# Nanobody changes against a cytoplasmic protein from Morganellaceae

The target, a cytoplasmic protein from Morganellaceae: MDTCPRCRFTEGSITLPAGYQEQTVNIIIAPDAPALNISRDQLVEGEDLARYLTRQKDLLKKGLRDWQLLAEQPATLGDNLLPGMILHSRYRPKKGQQVCQYQAVFLLDEKKALIFTLSSPQAFSDVQRQWLDDCLKSFQF

The starting nanobody (both chains numbered sequentially): DVQLQASGGGSVQAGGSLRLSCVASQNISLYGFVGWYRQVPGSQRERVALIGPIGTKYAGSVEGRFTISRDNAKNSIYLQMNNLKPEDSAVYYCRASGIHTYWGQGTQVTVSS

Predicted structure:
């Protein structure tokens, strides 16, 4: 049926089967550096960014072992283009292991969040935090 | 807490014009989305016009007739409504959205044939 939507990606597209939803994730990697993921999520009807973040924190707290919110700060994307929040968190998937994260969340439209996640098995350095801030500031449409 | 005060509604004959205003208690340049919505009794609010990070959007039924603008110096959002039709009659609400979403109290627009 020609009314099926397409899932598009760099090399082309495929038919998006009925009942499926597509999600794009960009992964930015370098040797010996934390990986940066860029992901998208949908807000539920009537939800603003504050309520979305409350719901997400509740899900993370229930779903991840020893999840802790270390800090939550306002942020901007681009040169003051979009307001949002950065969450600094940590969890321990196994005894003796940790995953530290920054998650910077911005609304791209009324129902779509754009999420930048930096993850490391070690605590972040000031240089790594500054790198994230610079990436966010460099955003252009 | 942000307060939005909507005004400029009223009664007008079809083909006429109105200019709606919405004054914010805080600097609106810090909001990612500012817009106007409208609602008739028994229906959901519908988006009429939106200034967002990607640009300005209008409902198809008002495109070419309505213009949204903002004045950051006055913390104000405007909706110029031209060539009004009876189907434009509704309560019009301004909206500002960033981390939180805020709504104005509404202003009634009534267009008679």
């Amino acid at each position: 049926m020609d009314t099926c939507p397409r899932c598009r990606f760099t090399e082309g597209s495929i038919t998006l089967p009925a009942g499926y939803q597509e999600q794009t994730v960009n992964i930015i990697i370098a040797p010996d550096a934390p990986a940066l993921n860029i992901s998208r999520d949908q807000l539920v009807e009537g939800e603003d960014l504050a309520r979305y973040l409350t719901r997400q924190k509740d899900l993370l707290k229930k779903g991840l072992r020893d999840w802790q919110l270390l800090a939550e700060q306002p942020a901007t994307l681009g040169d003051n283009l979009l307001p949002g929040m950065i969450l600094h968190s940590r969890y321990r998937p196994k005894k003796g292991q940790q995953v530290c994260q920054y998650q910077a969340v911005f609304l791209l439209d009324e129902k779509k969040a754009l999420i930048f996640t930096l993850s490391s098995p070690q605590a972040f350095s000031d240089v790594q935090r500054q790198w994230l801030d610079d990436c966010l500031k460099s955003f252009q449409f | 807490d942000v307060q939005l005060q909507a005004s400029g509604g009223g009664s007008v004959q079809a083909g006429g014009s109105l200019r709606l205003s919405c004054v914010a208690s805080q600097n609106i340049s810090l909001y990612g989305f500012v817009g106007w919505y409208r609602q008739v009794p028994g229906s959901q609010r519908e988006r009429v016009a939106l200034i967002g990070p990607i640009g300005t959007k209008y409902a198809g039924s008002v495109e070419g007739r309505f213009t949204i603008s903002r004045d950051n110096a006055k913390n104000s959002i405007y909706l110029q409504m031209n060539n009004l039709k009876p189907e434009d009659s509704a309560v019009y609400y301004c909206r500002a959205s960033g981390i939180h979403t805020y709504w104005g109290q509404g202003t009634q627009v009534t267009v008679s044939s």

All structures and effects on binding were predicted from computer models, not measured.

## Trial 1: phenylalanine 33 to isoleucine, proline 53 to methionine, histidine 100 to valine

Against the starting nanobody, the first running best, these changes gave weaker predicted binding. They touched all three of the binder's variable loops, CDR1, CDR2 and CDR3 respectively. Neither design settled into a reliable position on the target, so contacts could not explain the difference. The start was retained.

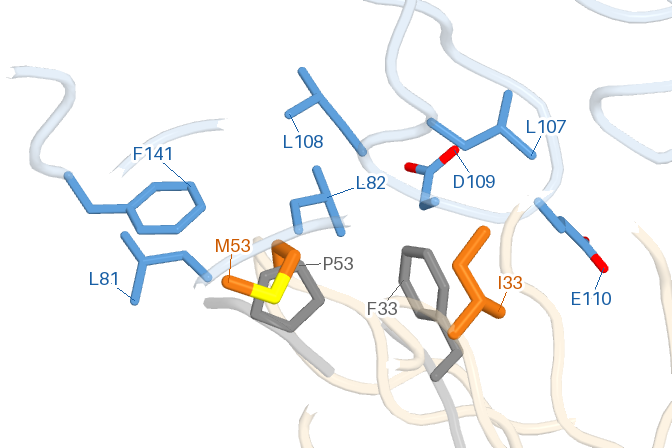
Proline 53 to methionine and phenylalanine 33 to isoleucine, with old side chains gray, new ones orange and target residues, including Leu82, Leu107 and Asp109, blue. Here and below, any dashes link polar atoms that lie close in one sampled model; the text goes by what most predictions agree on, which may be fewer bonds.

## Trial 2: tyrosine 31 to phenylalanine, glycine 52 to threonine, proline 53 to valine

All told, this variant was predicted to bind far more strongly, and it became the running best. A defined interface appeared. In CDR2, Val53 lay against the target's Leu82, Leu108 and Phe141, while Thr52 rested on its Asp109. Phe31, in CDR1, made no lasting contact. Burying a compact, nonpolar valine against that greasy patch plausibly helped, though the three changes could not be separated.

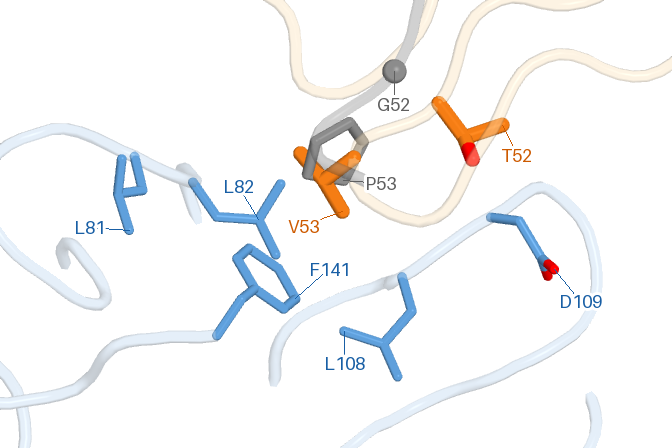
Proline 53 to valine and glycine 52 to threonine, with target Leu82, Leu108, Asp109 and Phe141.

## Trial 3: phenylalanine 33 to alanine, lysine 57 to phenylalanine

With the running best as the baseline, this pair sharply lowered predicted affinity and was dropped. The binder's Phe33 had covered the target's Leu107, Asp109 and Glu110, and Lys57 in CDR2 had formed salt bridges to both acids. The variant could not be placed reliably, perhaps because it gave up both a broad ring and a positive charge facing this acidic loop.

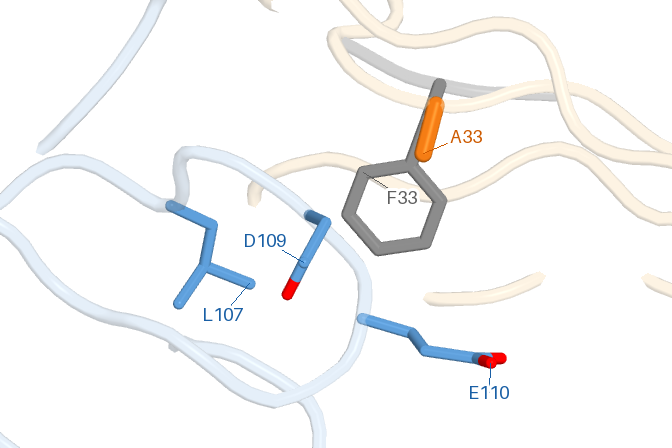
Phenylalanine 33 to alanine, with target Leu107, Asp109 and Glu110.

## Trial 4: isoleucine 99 to tryptophan, threonine 101 to histidine

The Trp99 and His101 form of the binder was predicted to grip far less tightly and was discarded. In CDR3, Ile99 had made backbone-to-backbone hydrogen bonds with the target's helical Leu49 and Ala50 and had touched Gly84 and Met85. Thr101 had lain against target Asp48, sharing a backbone hydrogen bond. No dependable binding arrangement remained, suggesting that bulky rings fitted poorly where the backbones approached so closely.

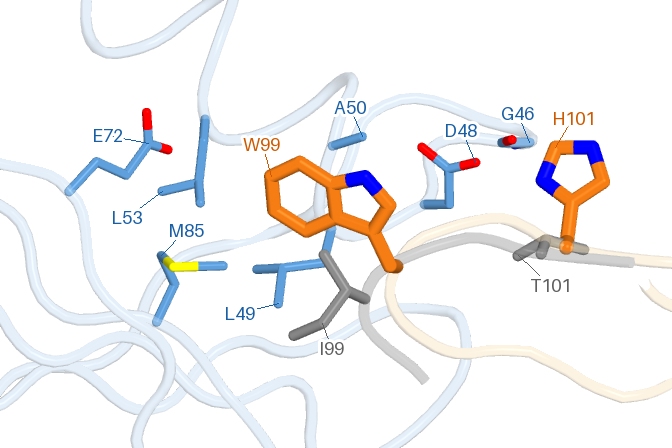
Isoleucine 99 to tryptophan and threonine 101 to histidine, with target Asp48, Leu49, Ala50 and Met85.

## Trial 5: phenylalanine 33 to tryptophan, threonine 52 to arginine

Compared with the running best, this pair was weaker in the prediction and was not kept. Arg52 added a salt bridge to target Asp109, but the binder's Lys57 lost its own to that residue. Trp33 still met the acidic pair but missed the target's Leu107. Binder Leu50 also left target Glu110, and Val53 left Leu108. The larger side chains seemed to trade one salt bridge for another while loosening the surrounding fit.

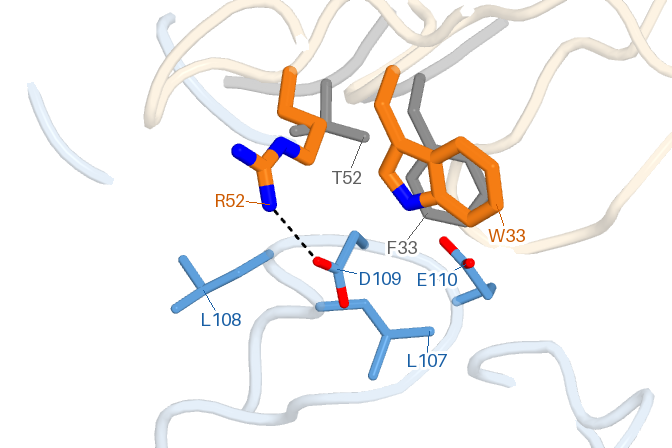
Phenylalanine 33 to tryptophan and threonine 52 to arginine, with target Leu107, Leu108, Asp109 and Glu110.

## Trial 6: serine 29 to asparagine, isoleucine 54 to leucine

Overall, this variant bound more strongly in the model and became the running best. Binder position 29, in CDR1, had no steady contact before or after. In CDR2, Ile54 had touched the target's Leu108, Asp109 and Phe141, whereas Leu54 kept a consistent hold only on Leu108. The contacts did not explain the gain.

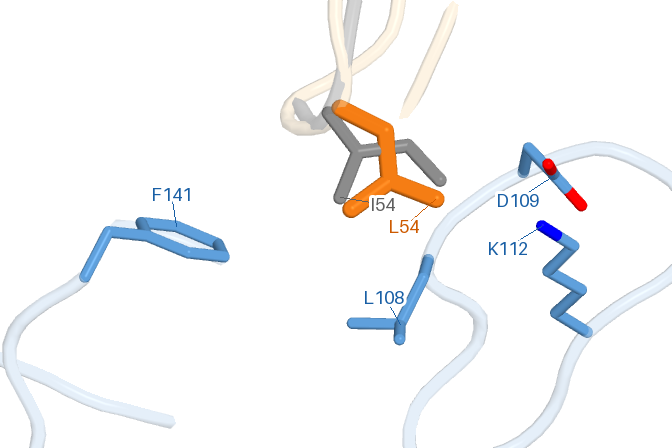
Isoleucine 54 to leucine, with target Leu108, Asp109 and Phe141.

## Trial 7: glycine 32 to tyrosine, leucine 50 to histidine

Relative to the running best, these changes greatly reduced predicted affinity and were set aside. Gly32, in CDR1, had only grazed the target's Leu82 and Pro83. Tyr32 reached Leu107 and Asp109, but the neighboring Phe33 lost both, as though displaced. In CDR2, His50 barely reached target Glu110, on which Leu50 had rested, and Lys57 stopped lying against Asp109.

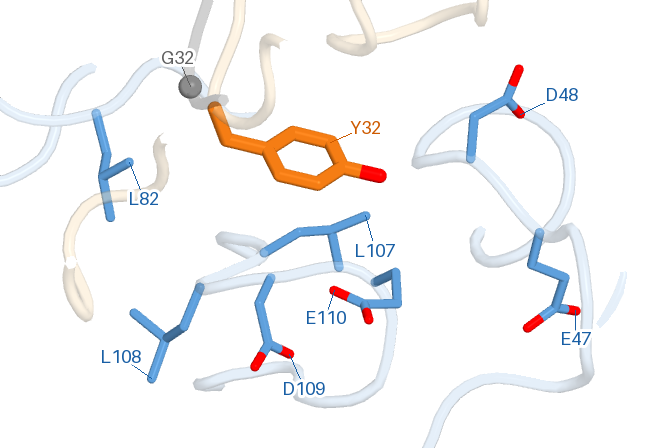
Glycine 32 to tyrosine, with target Leu82, Leu107 and Asp109.

## Trial 8: glycine 32 to leucine, isoleucine 99 to phenylalanine

The binder carrying Leu32 and Phe99 was expected to hold the target much less tightly and was rejected. Leu32 pressed on the target's Leu82, Pro83 and Leu107, where glycine had made little contact. Phe99 lay against Leu49, Ala50 and Met85 and kept the backbone bond to Ala50, while the bond to Leu49 passed to binder Gly98. Lys57 again fitted less closely against target Asp109. These contacts hardly accounted for so large a loss, though the added bulk may have strained the fit.

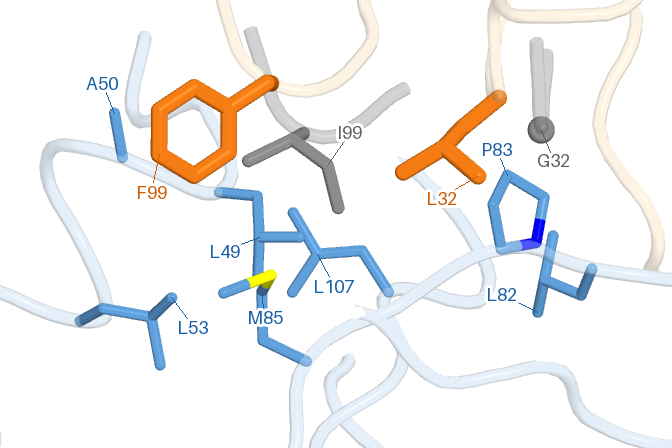
Isoleucine 99 to phenylalanine and glycine 32 to leucine, with target Leu49, Ala50, Leu82, Met85 and Leu107.

## Trial 9: threonine 52 to serine, valine 53 to leucine, leucine 54 to tyrosine

Against the running best, this CDR2 variant was far weaker by prediction and was dropped. Ser52 lost threonine's contact with target Asp109 and only brushed Leu108. Leu53 kept the target's Leu82 but exchanged Leu108 and Phe141 for Phe139, while Tyr54 covered Leu108 and Phe141. The binder's Tyr37 gained a hydrogen bond to target Glu110, but Leu50 lost that residue and Lys57 lost its salt bridge to Asp109. Larger side chains on the hydrophobic patch may have shifted CDR2 away from the acids.

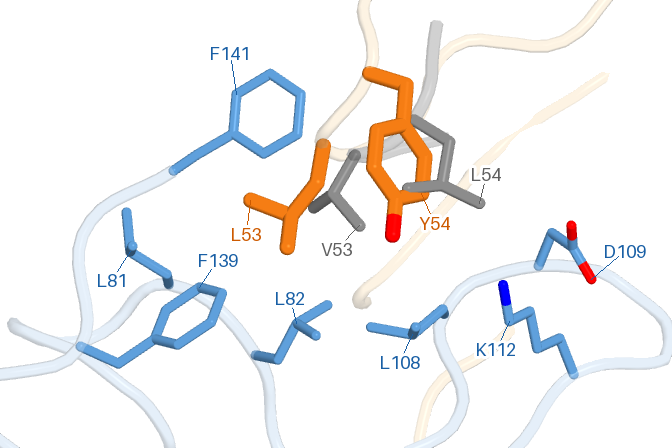
Valine 53 to leucine and leucine 54 to tyrosine, with target Leu82, Leu108, Phe139 and Phe141.

## Trial 10: leucine 50 to tyrosine, leucine 54 to serine

Taken together, these changes made predicted binding much weaker, and neither was kept. The binder's Leu50 had rested on target Glu110, and Leu54 on Leu108. The model found no convincing placement for the variant. A small, polar serine would cover a leucine poorly, and tyrosine may have crowded the acidic loop.

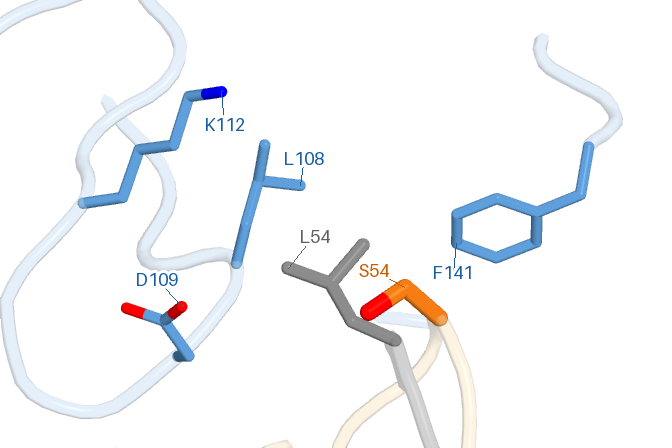
Leucine 54 to serine, with target Leu108, Asp109 and Phe141.

## Trial 11: glycine 32 to serine, serine 97 to valine

With the running best as the baseline, this pair raised predicted affinity and was carried forward. Ser32 settled on the target's Leu107, which Phe33 gave up. In CDR3, Val97 lay against target Asp48, where serine had made no steady contact. Binder Gly98 gained a backbone bond to Leu49 and Thr101 a further hydrogen bond to Asp48, although Ile99 left Gly84 and Lys57 lay less closely on Asp109. Serine may have fitted where larger residues had not, and valine may have steadied CDR3.

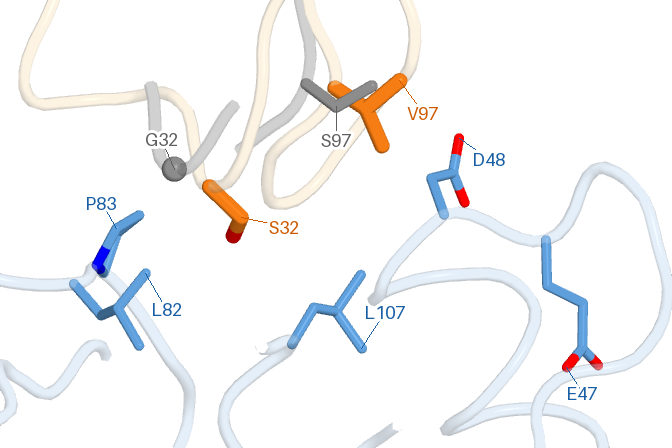
Glycine 32 to serine and serine 97 to valine, with target Asp48, Leu82, Pro83 and Leu107.

## Trial 12: valine 53 to proline, isoleucine 99 to leucine

The Pro53 and Leu99 form gripped far less tightly in the prediction and was discarded. Pro53 kept the target's Leu82 and Phe141 but lost Leu108. Leu99 touched only Leu49, without isoleucine's backbone bonds or its contact with Met85. Target Leu107 passed from Ser32 back to Phe33. Proline restricts the backbone and may have reshaped CDR2, but either change could have contributed.

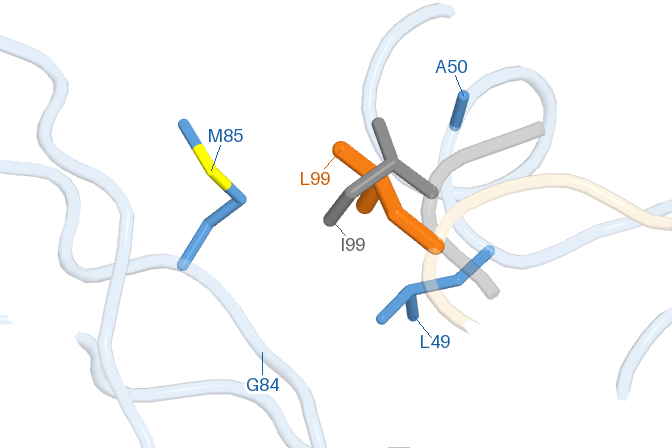
Isoleucine 99 to leucine, with target Leu49, Ala50, Gly84 and Met85.

## Trial 13: serine 32 to arginine, threonine 101 to serine

Compared with the running best, this variant was predicted to be far weaker and was not retained. Ser32 had touched the target's Leu107 and Thr101 had hydrogen-bonded to Asp48, but the variant had no reliable position on the target. A long, charged arginine probably suited that tight, nonpolar spot poorly. Serine at 101 kept a hydroxyl but lacked the methyl group that can help orient it.

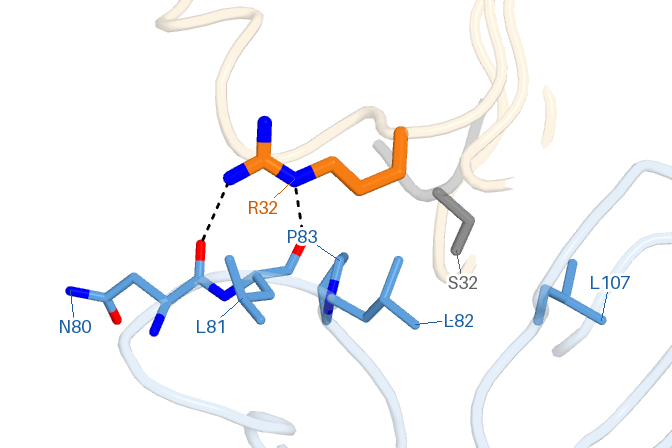
Serine 32 to arginine, with target Leu82, Pro83 and Leu107.

## Trial 14: phenylalanine 33 to histidine, glycine 98 to histidine

All told, this variant was computed to bind far more weakly, and the running best stood. His33 met the target's Asp109 and Glu110, as phenylalanine had. His98 touched target Pro83 but lacked glycine's backbone bond to Leu49. New contacts from Ser32 to target Pro83, and from Ile99 to Ala50 and Gly84, did not compensate. Having no side chain may have let Gly98 approach the helix closely.

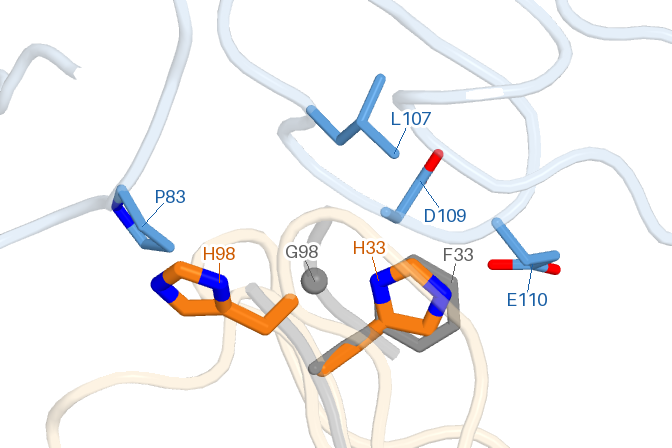
Phenylalanine 33 to histidine and glycine 98 to histidine, with target Pro83, Leu107, Asp109 and Glu110.

## Trial 15: isoleucine 28 to leucine, isoleucine 99 to leucine

Relative to the running best, these changes increased predicted affinity, and both were adopted. Binder position 28, in CDR1, made no steady contact with either side chain. Leu99 nestled against the target's Leu49, Ala50 and Met85, keeping the backbone bond to Ala50 but not the one to Leu49. Leucine's shape may have suited that nonpolar surface, although Leu28 could have helped indirectly. Since Leu99 was tolerated here, Pro53 became the likelier cause of the loss in trial 12.

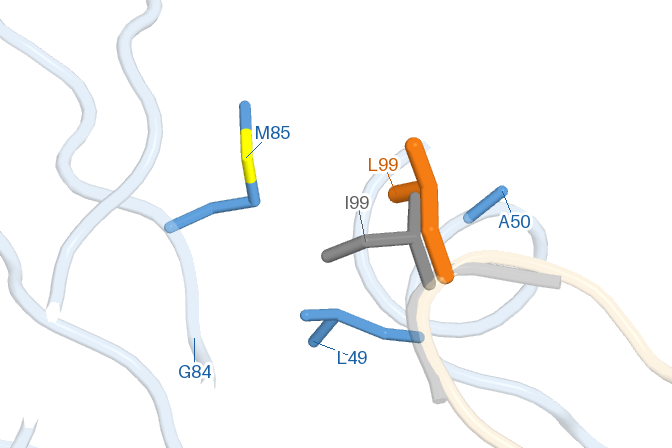
Isoleucine 99 to leucine, with target Leu49, Ala50 and Met85.

## Trial 16: lysine 57 to aspartate, threonine 101 to leucine

The Asp57 and Leu101 form was predicted to grip less tightly and was dropped. Asp57 lost lysine's salt bridges to the target's Asp109 and Glu110, as expected of an acid facing acids. Leu101 lay against target Asp48 and kept the backbone bond but lost threonine's other hydrogen bond. The binder's Tyr37 and Arg95 gained a hydrogen bond and a salt bridge, respectively, to Glu110, and Leu99 gained a backbone bond to Leu49, which may have softened the loss.

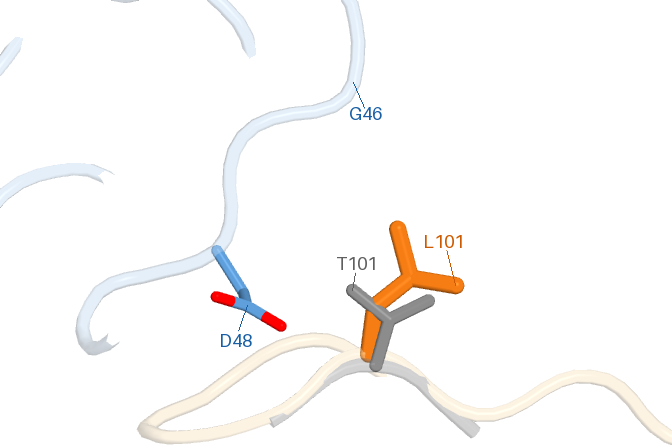
Threonine 101 to leucine, with target Gly46 and Asp48.

## The overall best design

The best design came from trial 15 and combined the changes of trials 2, 6, 11 and 15. It had a confidently modelled interface and was predicted to bind far more strongly than the start.

Its sequence: DVQLQASGGGSVQAGGSLRLSCVASQNLNLFSFVGWYRQVPGSQRERVALITVLGTKYAGSVEGRFTISRDNAKNSIYLQMNNLKPEDSAVYYCRAVGLHTYWGQGTQVTVSS

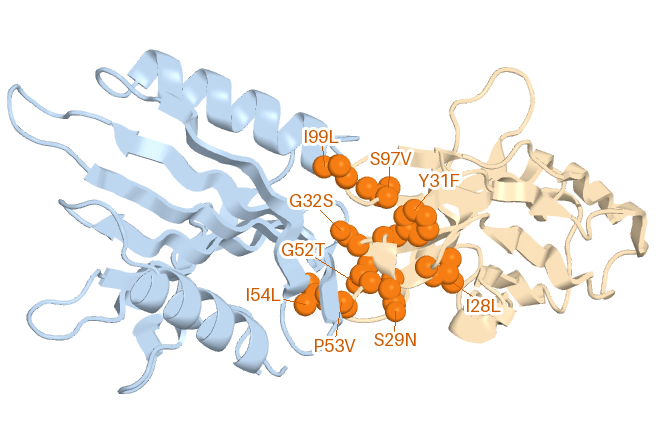
The whole final complex, with the target pale blue, the binder pale orange and side chains that differ from the start as orange spheres.

## What this target wants from a binder

Every trial combined changes, so preferences at single positions remained inferences.

On the target's hydrophobic patch of Leu82, Leu108 and Phe141, the predictions favored modest aliphatic side chains: valine at binder position 53 and leucine at 54. A small serine at 32 suited the neighboring Leu107. Around the acidic Asp109 and Glu110, they favored a positive lysine at 57, with Phe33, Leu50 and Thr52 providing a close fit.

At the target's Asp48, Leu49, Ala50 and Met85, the predictions favored a CDR3 that could approach closely enough for backbone hydrogen bonds. Val97 and the hydrogen-bonding Thr101 met Asp48, Gly98 bonded to Leu49, and Leu99 covered the nonpolar surface.

The predictions argued against large side chains at binder positions 32, 52 and 98, aromatic rings at 50 and 99, proline or longer chains at 53, and replacing Phe33, Lys57 or Thr101. New contacts tended not to pay when they displaced existing ones.